# A helical minibinder against KdgR, swap by swap

The starting design is a 91-residue minibinder that rests two helices against KdgR, the pectin degradation repressor protein.

Target: MQRRFQNRSAASEQAADGRSDDSGGHQEAARSLRALLVLDHLARAQHPPTLAQLAQRLDMPKTTLMRLLAAMQRAGFVAATPTENGFVTGPQATSLALATLRASAFTRACRAVLTKLVGTLGETCNLTAPDGDQVVYMERVETSEPLRLFFAVGSHVPMHCTASGKLFLASMNRLERGRVLARLPLTRNTPRTFTDLAKLDAELERLAVRGIGIDNEEFVRGMSAVAVPVRDGEDRVVAAVACHAPTARVMLDDLLRAVPVLQGAAQSLHDVLAAHRPGG

Starting binder: SDEEIREAFLQVLKAMLIRMMAVFKWQLRLVRDSSNGTEEDFQQVFDNFMKEFRENLRLLVELFYGDDDELFDELMDYFEELFEDFFDDFI

Structure prediction before any mutation:
């Protein structure tokens, strides 16, 4: 199956750098370990150590350590303090710490499905669920493209203007949907946001017939999204798989053509739910 | 500084908790809304959450403070009580 989106952004196939292996693998392995030891020491330090303190603690020449810290700083793993001439962990170290936390078998299985999906589509995909009158991101795999929308797992977004949220609203029976719609603040996020209750309800009726959710630049200007339902063993919509992309890169029609691929991922997530459902 | 380490720890702890609570609450709702959900099913969701939280809290404490069993035990006691209260209110 060919790539669904014609994405021409260069995956930066930067030239592989092998220039530091002139003396053998032993020196290279020791250099790689040093970066980890620096990060470990900075993470544990009560006060930001200076270059001199860190060099002494790690038994490294200052010039070697200075070059290593500069490289780690460029990569975002280390930051210099503005006023103390010391070093602390940077934001990439926080991201690494979060990534090393043990994920449940369920979470890992969901992420694997989304990783395969993003590999096929080239655009950010997420698993979402209803949480009260909002949508919560349960899992997320981001595109490698620089222009992308950032929302943390566990954060909430509105129902009325997101693909997943509109799918959940469209999937409710009329009584429940009416109660939720009456409570929703129909905040205008873009010129395309549905803020008229009657127009939103008409849109939801159309989406219910199609069995999908569509966000046509309604949440974020310049971004579109499509969502498909994830159903449990009782055929209830319990979650959604969504893909979103900037309109500068991907037209909404291209996202809509990806619906069969999204539905395949949704079936895989249904199977994950079935495998991890508590017994009985 | 101690304050900077504490702030970084709390940021990661908050992010971890937000992510884990989202899945935990969703799984509880799946049981609640199921036609055949039992009290044993709720308890299994809670037990799995507590096991995962304990494991991750230990890893997080070790990452920022090393093998600080006293800090781990204090945090675990605090959160266990909060999660038990949440669970009891949910069911």
């Amino acid at each position: 199956m060919q790539r669904r989106f014609q994405n021409r952004s260069a995956a930066s196939e930067q030239a592989a750098d092998g220039r530091s292996d002139d003396s053998g693998g032993h020196q290279e392995a020791a250099r790689s370990l040093r970066a980890l030891l620096v990060l470990d020491h900075l993470a544990r330090a009560q006060h930001p150590p200076t270059l001199a303190q860190l060099a002494q603690r790690l038994d490294m020449p200052k010039t070697t350590l200075m070059r290593l810290l500069a490289a780690m700083q460029r990569a975002g793993f280390v930051a210099a303090t503005p006023t103390e001439n010391g070093f602390v962990t940077g934001p990439q170290a926080t991201s690494l710490a979060l990534a090393t936390l043990r994920a449940s078998a369920f979470t890992r299985a969901c992420r694997a499905v989304l990783t395969k999906l993003v590999g096929t589509l080239g655009e950010t995909c997420n698993l979402t669920a209803p949480d009260g009158d909002q949508v919560v991101y349960m899992e997320r795999v981001e595109t490698s493209e620089p222009l992308r929308l950032f929302f943390a797992v566990g954060s909430h977004v509105p129902m009325h203007c997101t693909a997943s949220g509109k799918l959940f609203l469209a999937s409710m029976n009329r009584l429940e949907r009416g109660r939720v719609l009456a409570r929703l603040p129909l905040t205008r996020n873009t010129p395309r946001t549905f803020t008229d209750l009657a127009k939103l309800d008409a849109e939801l009726e159309r989406l219910a017939v199609r069995g999908i959710g569509i966000d046509n630049e309604e949440f974020v200007r310049g971004m579109s999204a499509v969502a498909v339902p994830v159903r449990d063993g009782e055929d209830r919509v319990v979650a959604a798989v969504a893909c979103h992309a900037p309109t500068a890169r991907v037209m909404l029609d291209d996202l809509l053509r990806a619906v069969p691929v999204l539905q395949g991922a949704a079936q895989s997530l249904h199977d994950v739910l079935a495998a991890h459902r508590p017994g009985g | 500084s101690d304050e900077e380490i504490r702030e970084a720890f709390l940021q990661v702890l908050k992010a971890m908790l937000i992510r884990m609570m989202a899945v935990f609450k969703w799984q509880l709702r799946l049981v609640r809304d199921s036609s055949n959900g039992t009290e044993e099913d709720f308890q299994q969701v809670f037990d799995n959450f507590m096991k995962e939280f304990r494991e991750n809290l230990r890893l997080l404490v070790e990452l920022f403070y090393g093998d600080d069993d006293e800090l781990f035990d204090e945090l675990m006691d605090y959160f266990e009580e909060l999660f038990e209260d949440f669970f009891d209110d949910f069911i």

Binder helix 1 runs past target L98 and L101, sets W26 into a hydrophobic patch around target F106 and M138, and pairs K25 and R29 with target D131. Helix 2 comes back past target P278 to the loop at target L101 to S104. All structures and outcomes here come from computed predictions, and no affinity has been measured. Each trial modifies the best design so far, and swaps are always in the binder.

## The N-terminus and the target's central loop

Trial 1 is S1A+V12A+N56H+Y65I. S1 shares a backbone hydrogen bond with target Q46, V12 rests on target L98, and Y65 grazes target R44. N56 lies against target L101 and R102, bonding to the latter's backbone. The variant is predicted to bind far more weakly than the start. It has no reliable pose, so contacts cannot identify the culprit.

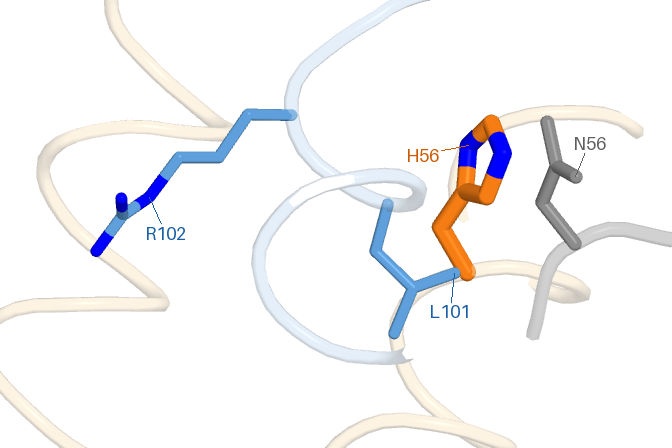
N56H beside target L101 and R102, with the old side chain gray, the new one orange and target residues blue. These views use one predicted model apiece and draw its polar contacts as dashes; the text goes by what most predictions agree on, which may be fewer bonds.

Trial 2, S1A+A15F+K25E, changes S1 at target Q46, A15 on target L98, and K25 in its salt bridge to target D131. With these swaps, the binder's hold is expected to loosen. A1 meets target P48 and F15 stays on target L98, while E25 faces the similarly charged target D131. That repulsion is a likely contributor.

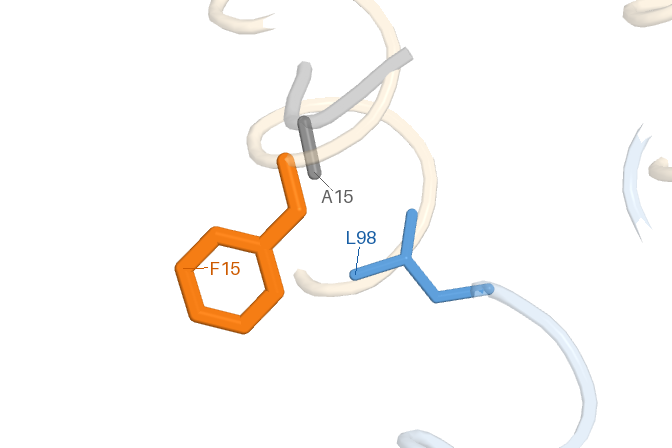
A15F next to target L98.

Trial 3 is S1G+E4A+I5R+R6E. Beyond S1's bond to target Q46, contact is light: E4 brushes target P48 and V88, I5 brushes target A43 to A45, and R6 has no lasting partner. The predicted verdict is favorable, and all four swaps carry forward. G1 lets go, but A4 and R5 form backbone hydrogen bonds with target Q46 and A45 and nestle against their neighbors. Closer backbone pairing may explain the gain, though no swap is tested alone.

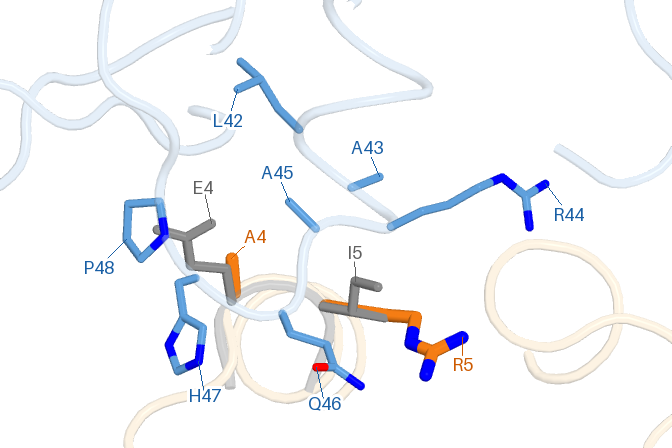
I5R and E4A along target L42 to P48, with the old binder laid onto the new pose.

Trial 4, A4N+S35N+E52K+L60A, alters A4 at target Q46 to P48, S35 bonded to target E234, E52 on target S104, and L60 near target L101. In the model, it appears to impair binding. N4 bonds to target L42 in place of Q46, and K52 approaches the positive target R108. Either the disturbed pairing or the repulsion could be responsible.

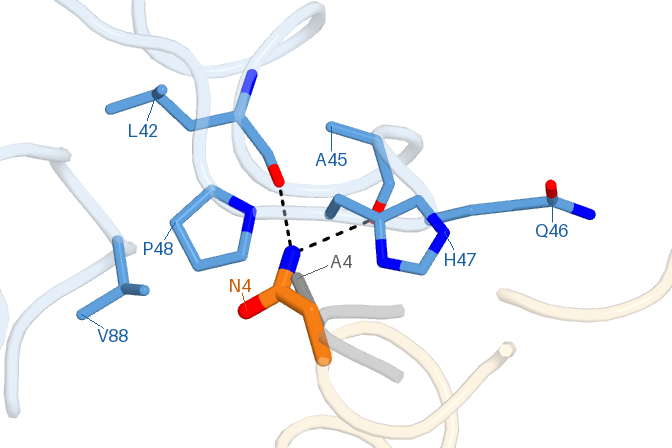
A4N among target L42, Q46, P48 and V88.

Trial 5 is Q27M+E62D+L63M. Q27 skims target F106, E62 skims target R3, and L63 sits on target A97 with a backbone bond to target R44. The computed consequence is stronger binding, so these swaps stay. M27 now presses on target F106, M63 keeps target A97, and D62 grazes target R44. Extra nonpolar cover for the target's aromatic ring is a plausible reason.

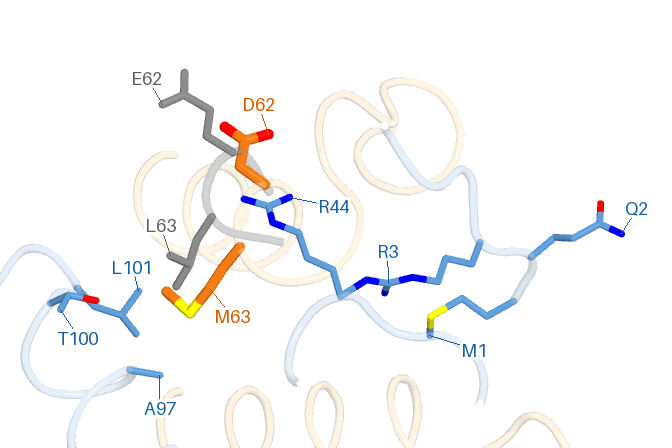
L63M and E62D near target R3, R44 and A97.

## The hydrophobic patch and its rim

Trial 6, K25L+S34E+L59I, replaces the lysine paired with target D131, a serine loosely near target E234, R236 and R277, and a leucine on target L101 and R102. Against the best design so far, predicted binding is weaker. I59 keeps its partners and E34 gains a salt bridge to target R277, but L25 loses contact. The new bridge apparently does not make up for the old one.

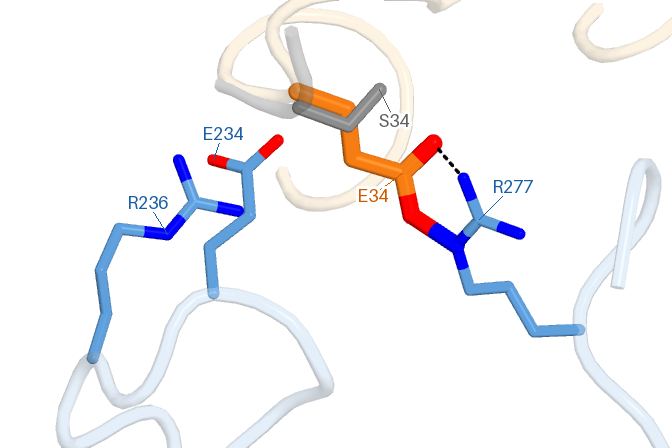
S34E with target E234, R236 and R277.

Trial 7 is F9Y+A22M. F9 has no regular partner, and A22 only just reaches target V136, M138 and G154. With this pair present, the modelled grip loosens. M22 spreads over target V136 to M138, while K25 loses its bridge to target D131. Bulk here may disturb the helix's seating.

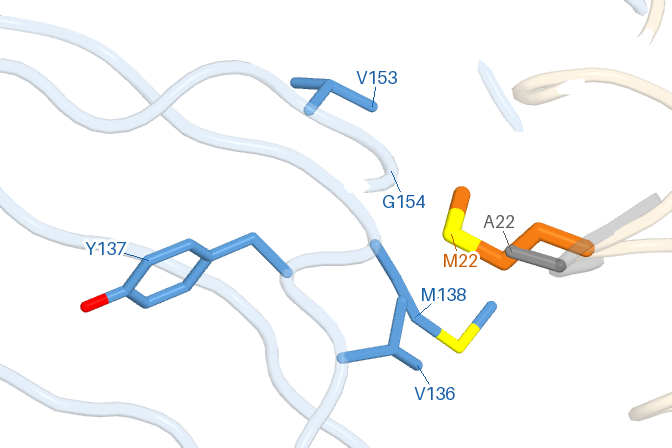
A22M beside target V136, Y137 and M138.

Trial 8 is D2S+W26F. D2 brushes target Q46 and H47, while W26 contacts target F106, A129, M138, V238 and L273 and hydrogen-bonds to the target V238 backbone. The computed verdict is favorable, and both swaps are kept. S2 makes no lasting contact. F26 cannot form that hydrogen bond, but retains the packing and adds target A239. The smaller ring may fit better, although D2S could also contribute.

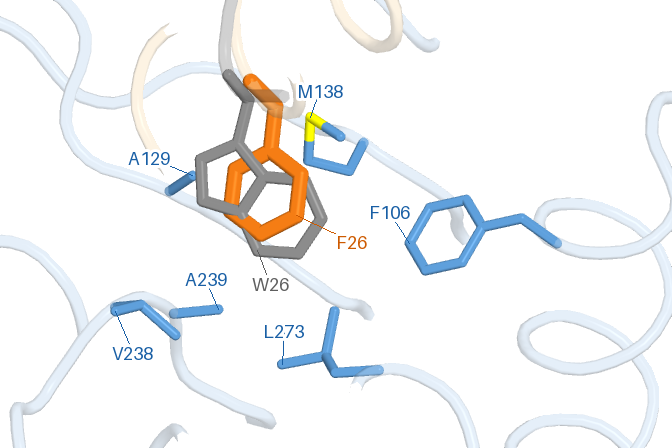
W26F among target F106, A129, M138, V238, A239 and L273.

## Along the two helix faces

Trial 9, A15M+N36L+V61L, changes A15 on target L98 and two residues without stable target contacts. It appears to leave predicted binding about the same and is not adopted. M15 still lies on target L98, L36 grazes target E234, and L61 stays clear. The added hydrophobic bulk seems to find little new to hold.

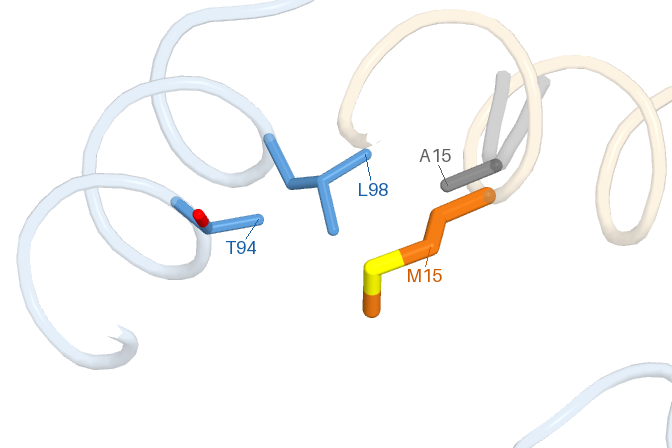
A15M near target T94 and L98.

Trial 10 is G1N+M63E, where G1 is free of the target and M63 covers target A97. The expected consequence is weakened binding. N1 remains free, while E63 leaves target A97 and merely brushes target R44. A carboxylate is probably a poor match for that small nonpolar surface.

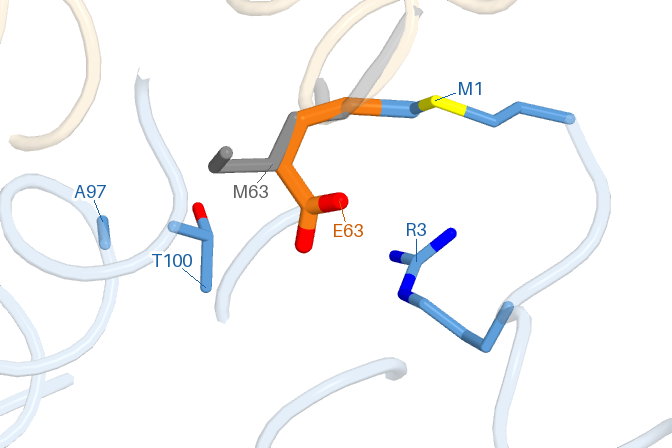
M63E with target R3, A97 and T100.

Trial 11, G1K+A15V+A22R+L30F, replaces the free G1, A15 on target L98, A22 near target V136 and M138, and L30 on target V238. This variant is modelled as a weaker binder. R22 bonds to the backbone of target Y137 and M138, and F30 adds target D232, L273 and R277. However, I18 and R19 lose target G154 and V153, again suggesting that bulk unseats helix 1.

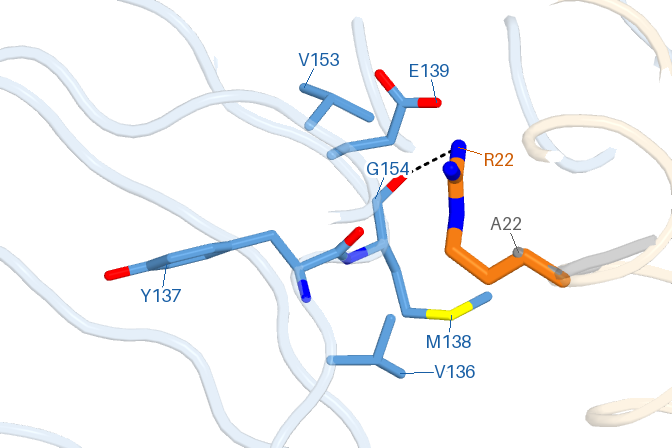
A22R beside target V136 to E139, V153 and G154.

Trial 12 is R19A+G66P. R19 lies against target V153, and G66 grazes target R44. Given these swaps, the hold is predicted to slacken. A19 hardly reaches target V153, P66 makes no lasting contact, and F64 leaves target A43. Both the shortened side chain and proline's backbone constraint are plausible causes.

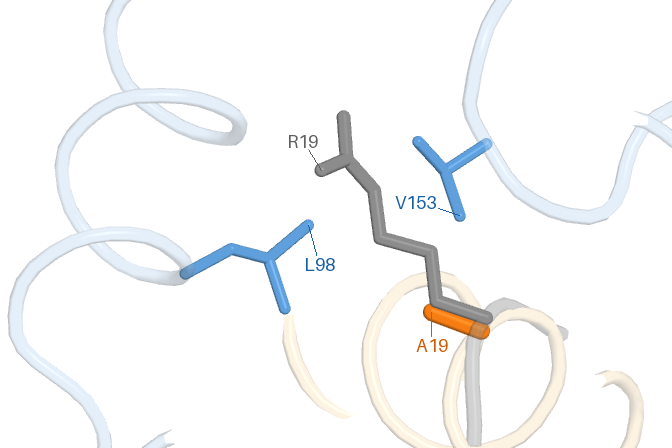
R19A with target L98 and V153.

Trial 13, R19H+K25A+E52R+M63L, changes the partners of target V153, D131, S104 and A97, respectively. The predicted verdict is unfavorable. H19 gains hydrogen bonds to target M138 and E139, and L63 keeps target A97. But A25 has no salt bridge, and R52 trades the bond to target S104 for contact with target R102 and A103. Those losses may outweigh the gains.

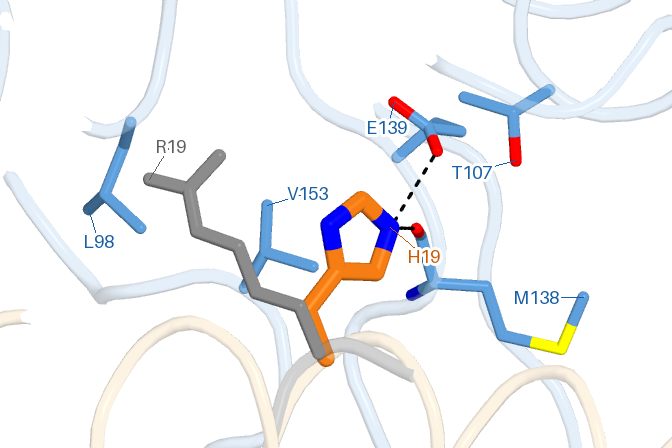
R19H near target M138, E139 and V153.

Trial 14 is A8H+L59I. A8 skims target T89, and L59 rests on target L101 and R102. The pair appears to have little effect on computed binding and is not kept. H8 hydrogen-bonds to target T89 and T94, and I59 preserves the leucine's contacts. The new bonds may only repay the cost of displacing water.

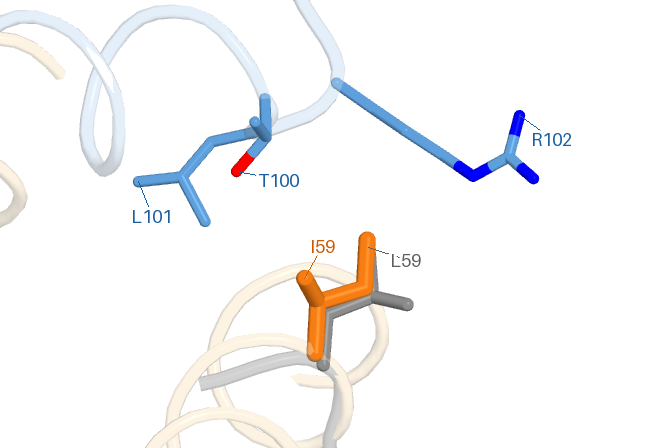
L59I beside target T100, L101 and R102.

## The aromatic site and the loop contacts

Trial 15, F26I+D41V, replaces the ring in the hydrophobic patch and an aspartate on target P278. The predicted consequence is greatly weakened binding. No dependable pose emerges. Isoleucine may fill the patch poorly, but its effect cannot be separated from that of D41V.

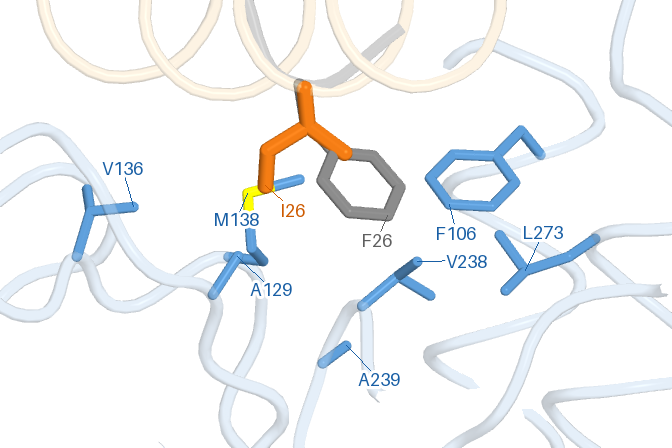
F26I among target F106, M138 and V238, with the variant laid onto the earlier design's pose.

Trial 16 is A4H+M16T+Q44L+N56L. A4 and N56 bond to the backbone of target Q46 and R102, while M16 and Q44 rest on target L101 and P278. Compared with the best design so far, modelled binding is much weaker. H4 disengages, R5 loses its backbone bond, and T16 leaves target L101. L44 stays put, and L56 touches target L101 without the old hydrogen bond. Losing several supports together probably explains the large drop.

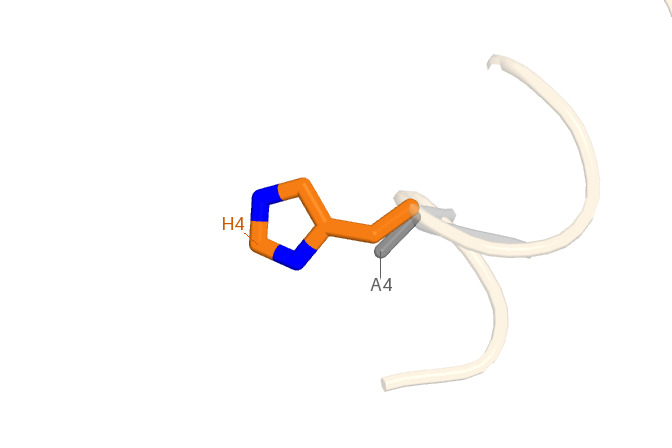
A4H, with the old binder laid onto the new pose and no target residue near enough to draw.

Trial 17 is L30Y+E52D+N56V+D67P. L30 sits on target V238, E52 and N56 bond to the backbone of target S104 and R102, and D67 has no regular partner. With these swaps, the hold is expected to loosen sharply. The binder shifts, Y30 leaves target V238 for residues including target L273 and R277, and positions 4, 52 and 56 lose their hydrogen bonds. Crowding by tyrosine and a poorer grip on the central loop may both contribute.

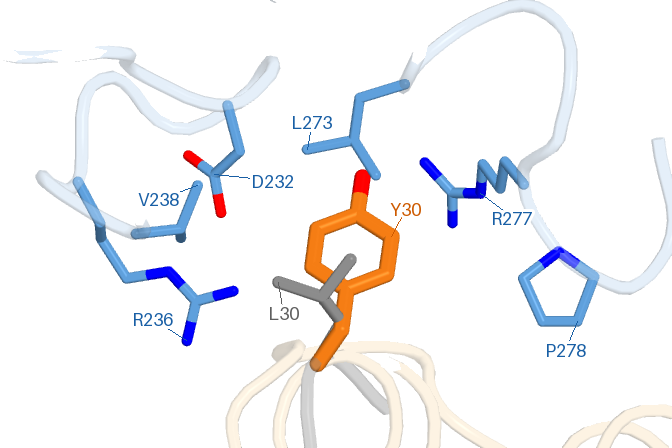
L30Y among target D232, V238, L273 and R277.

## What KdgR wants from a binder

The best design overall comes from trial 8 and is predicted to bind far better than the start. It carries S1G+D2S+E4A+I5R+R6E+W26F+Q27M+E62D+L63M.

Final binder: GSEAREEAFLQVLKAMLIRMMAVFKFMLRLVRDSSNGTEEDFQQVFDNFMKEFRENLRLLVDMFYGDDDELFDELMDYFEELFEDFFDDFI

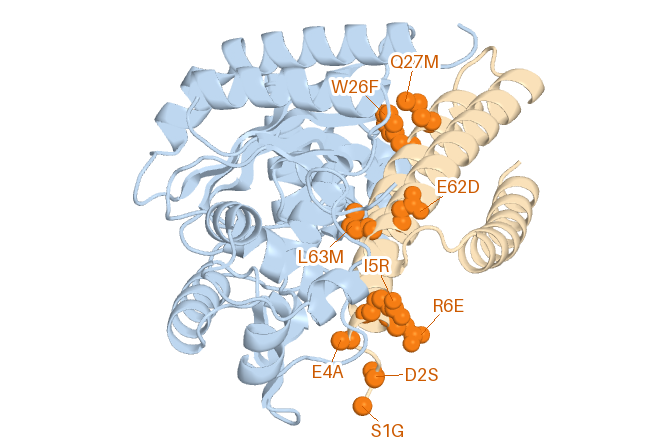
The whole final complex, with the target pale blue, the binder pale orange and side chains that differ from the start as orange spheres.

Because the swaps come in groups, preferences at single positions are inferences. The predictions favor an aromatic ring at binder position 26, with phenylalanine in the best design, and nonpolar V23, M27 and L30 around it on the target's F106, M138 and V238 patch. Binder V12, M16, L59 and M63 provide similar cover for target A97, L98 and L101. Methionine at 15 and isoleucine at 59 appear tolerated.

Among polar contacts, the predictions favor positive K25 and R29 facing target D131, with E52 and N56 bonding to the backbone of target S104 and R102. They also favor a small residue at binder position 4, where the backbones pair, and the long R19 against target V153.

They disfavor designs that lose the K25 bridge, replace N56, put an acid at binder position 63, or enlarge positions 4, 22 or 30. Larger side chains often gain contacts locally while the binder loses its seating elsewhere.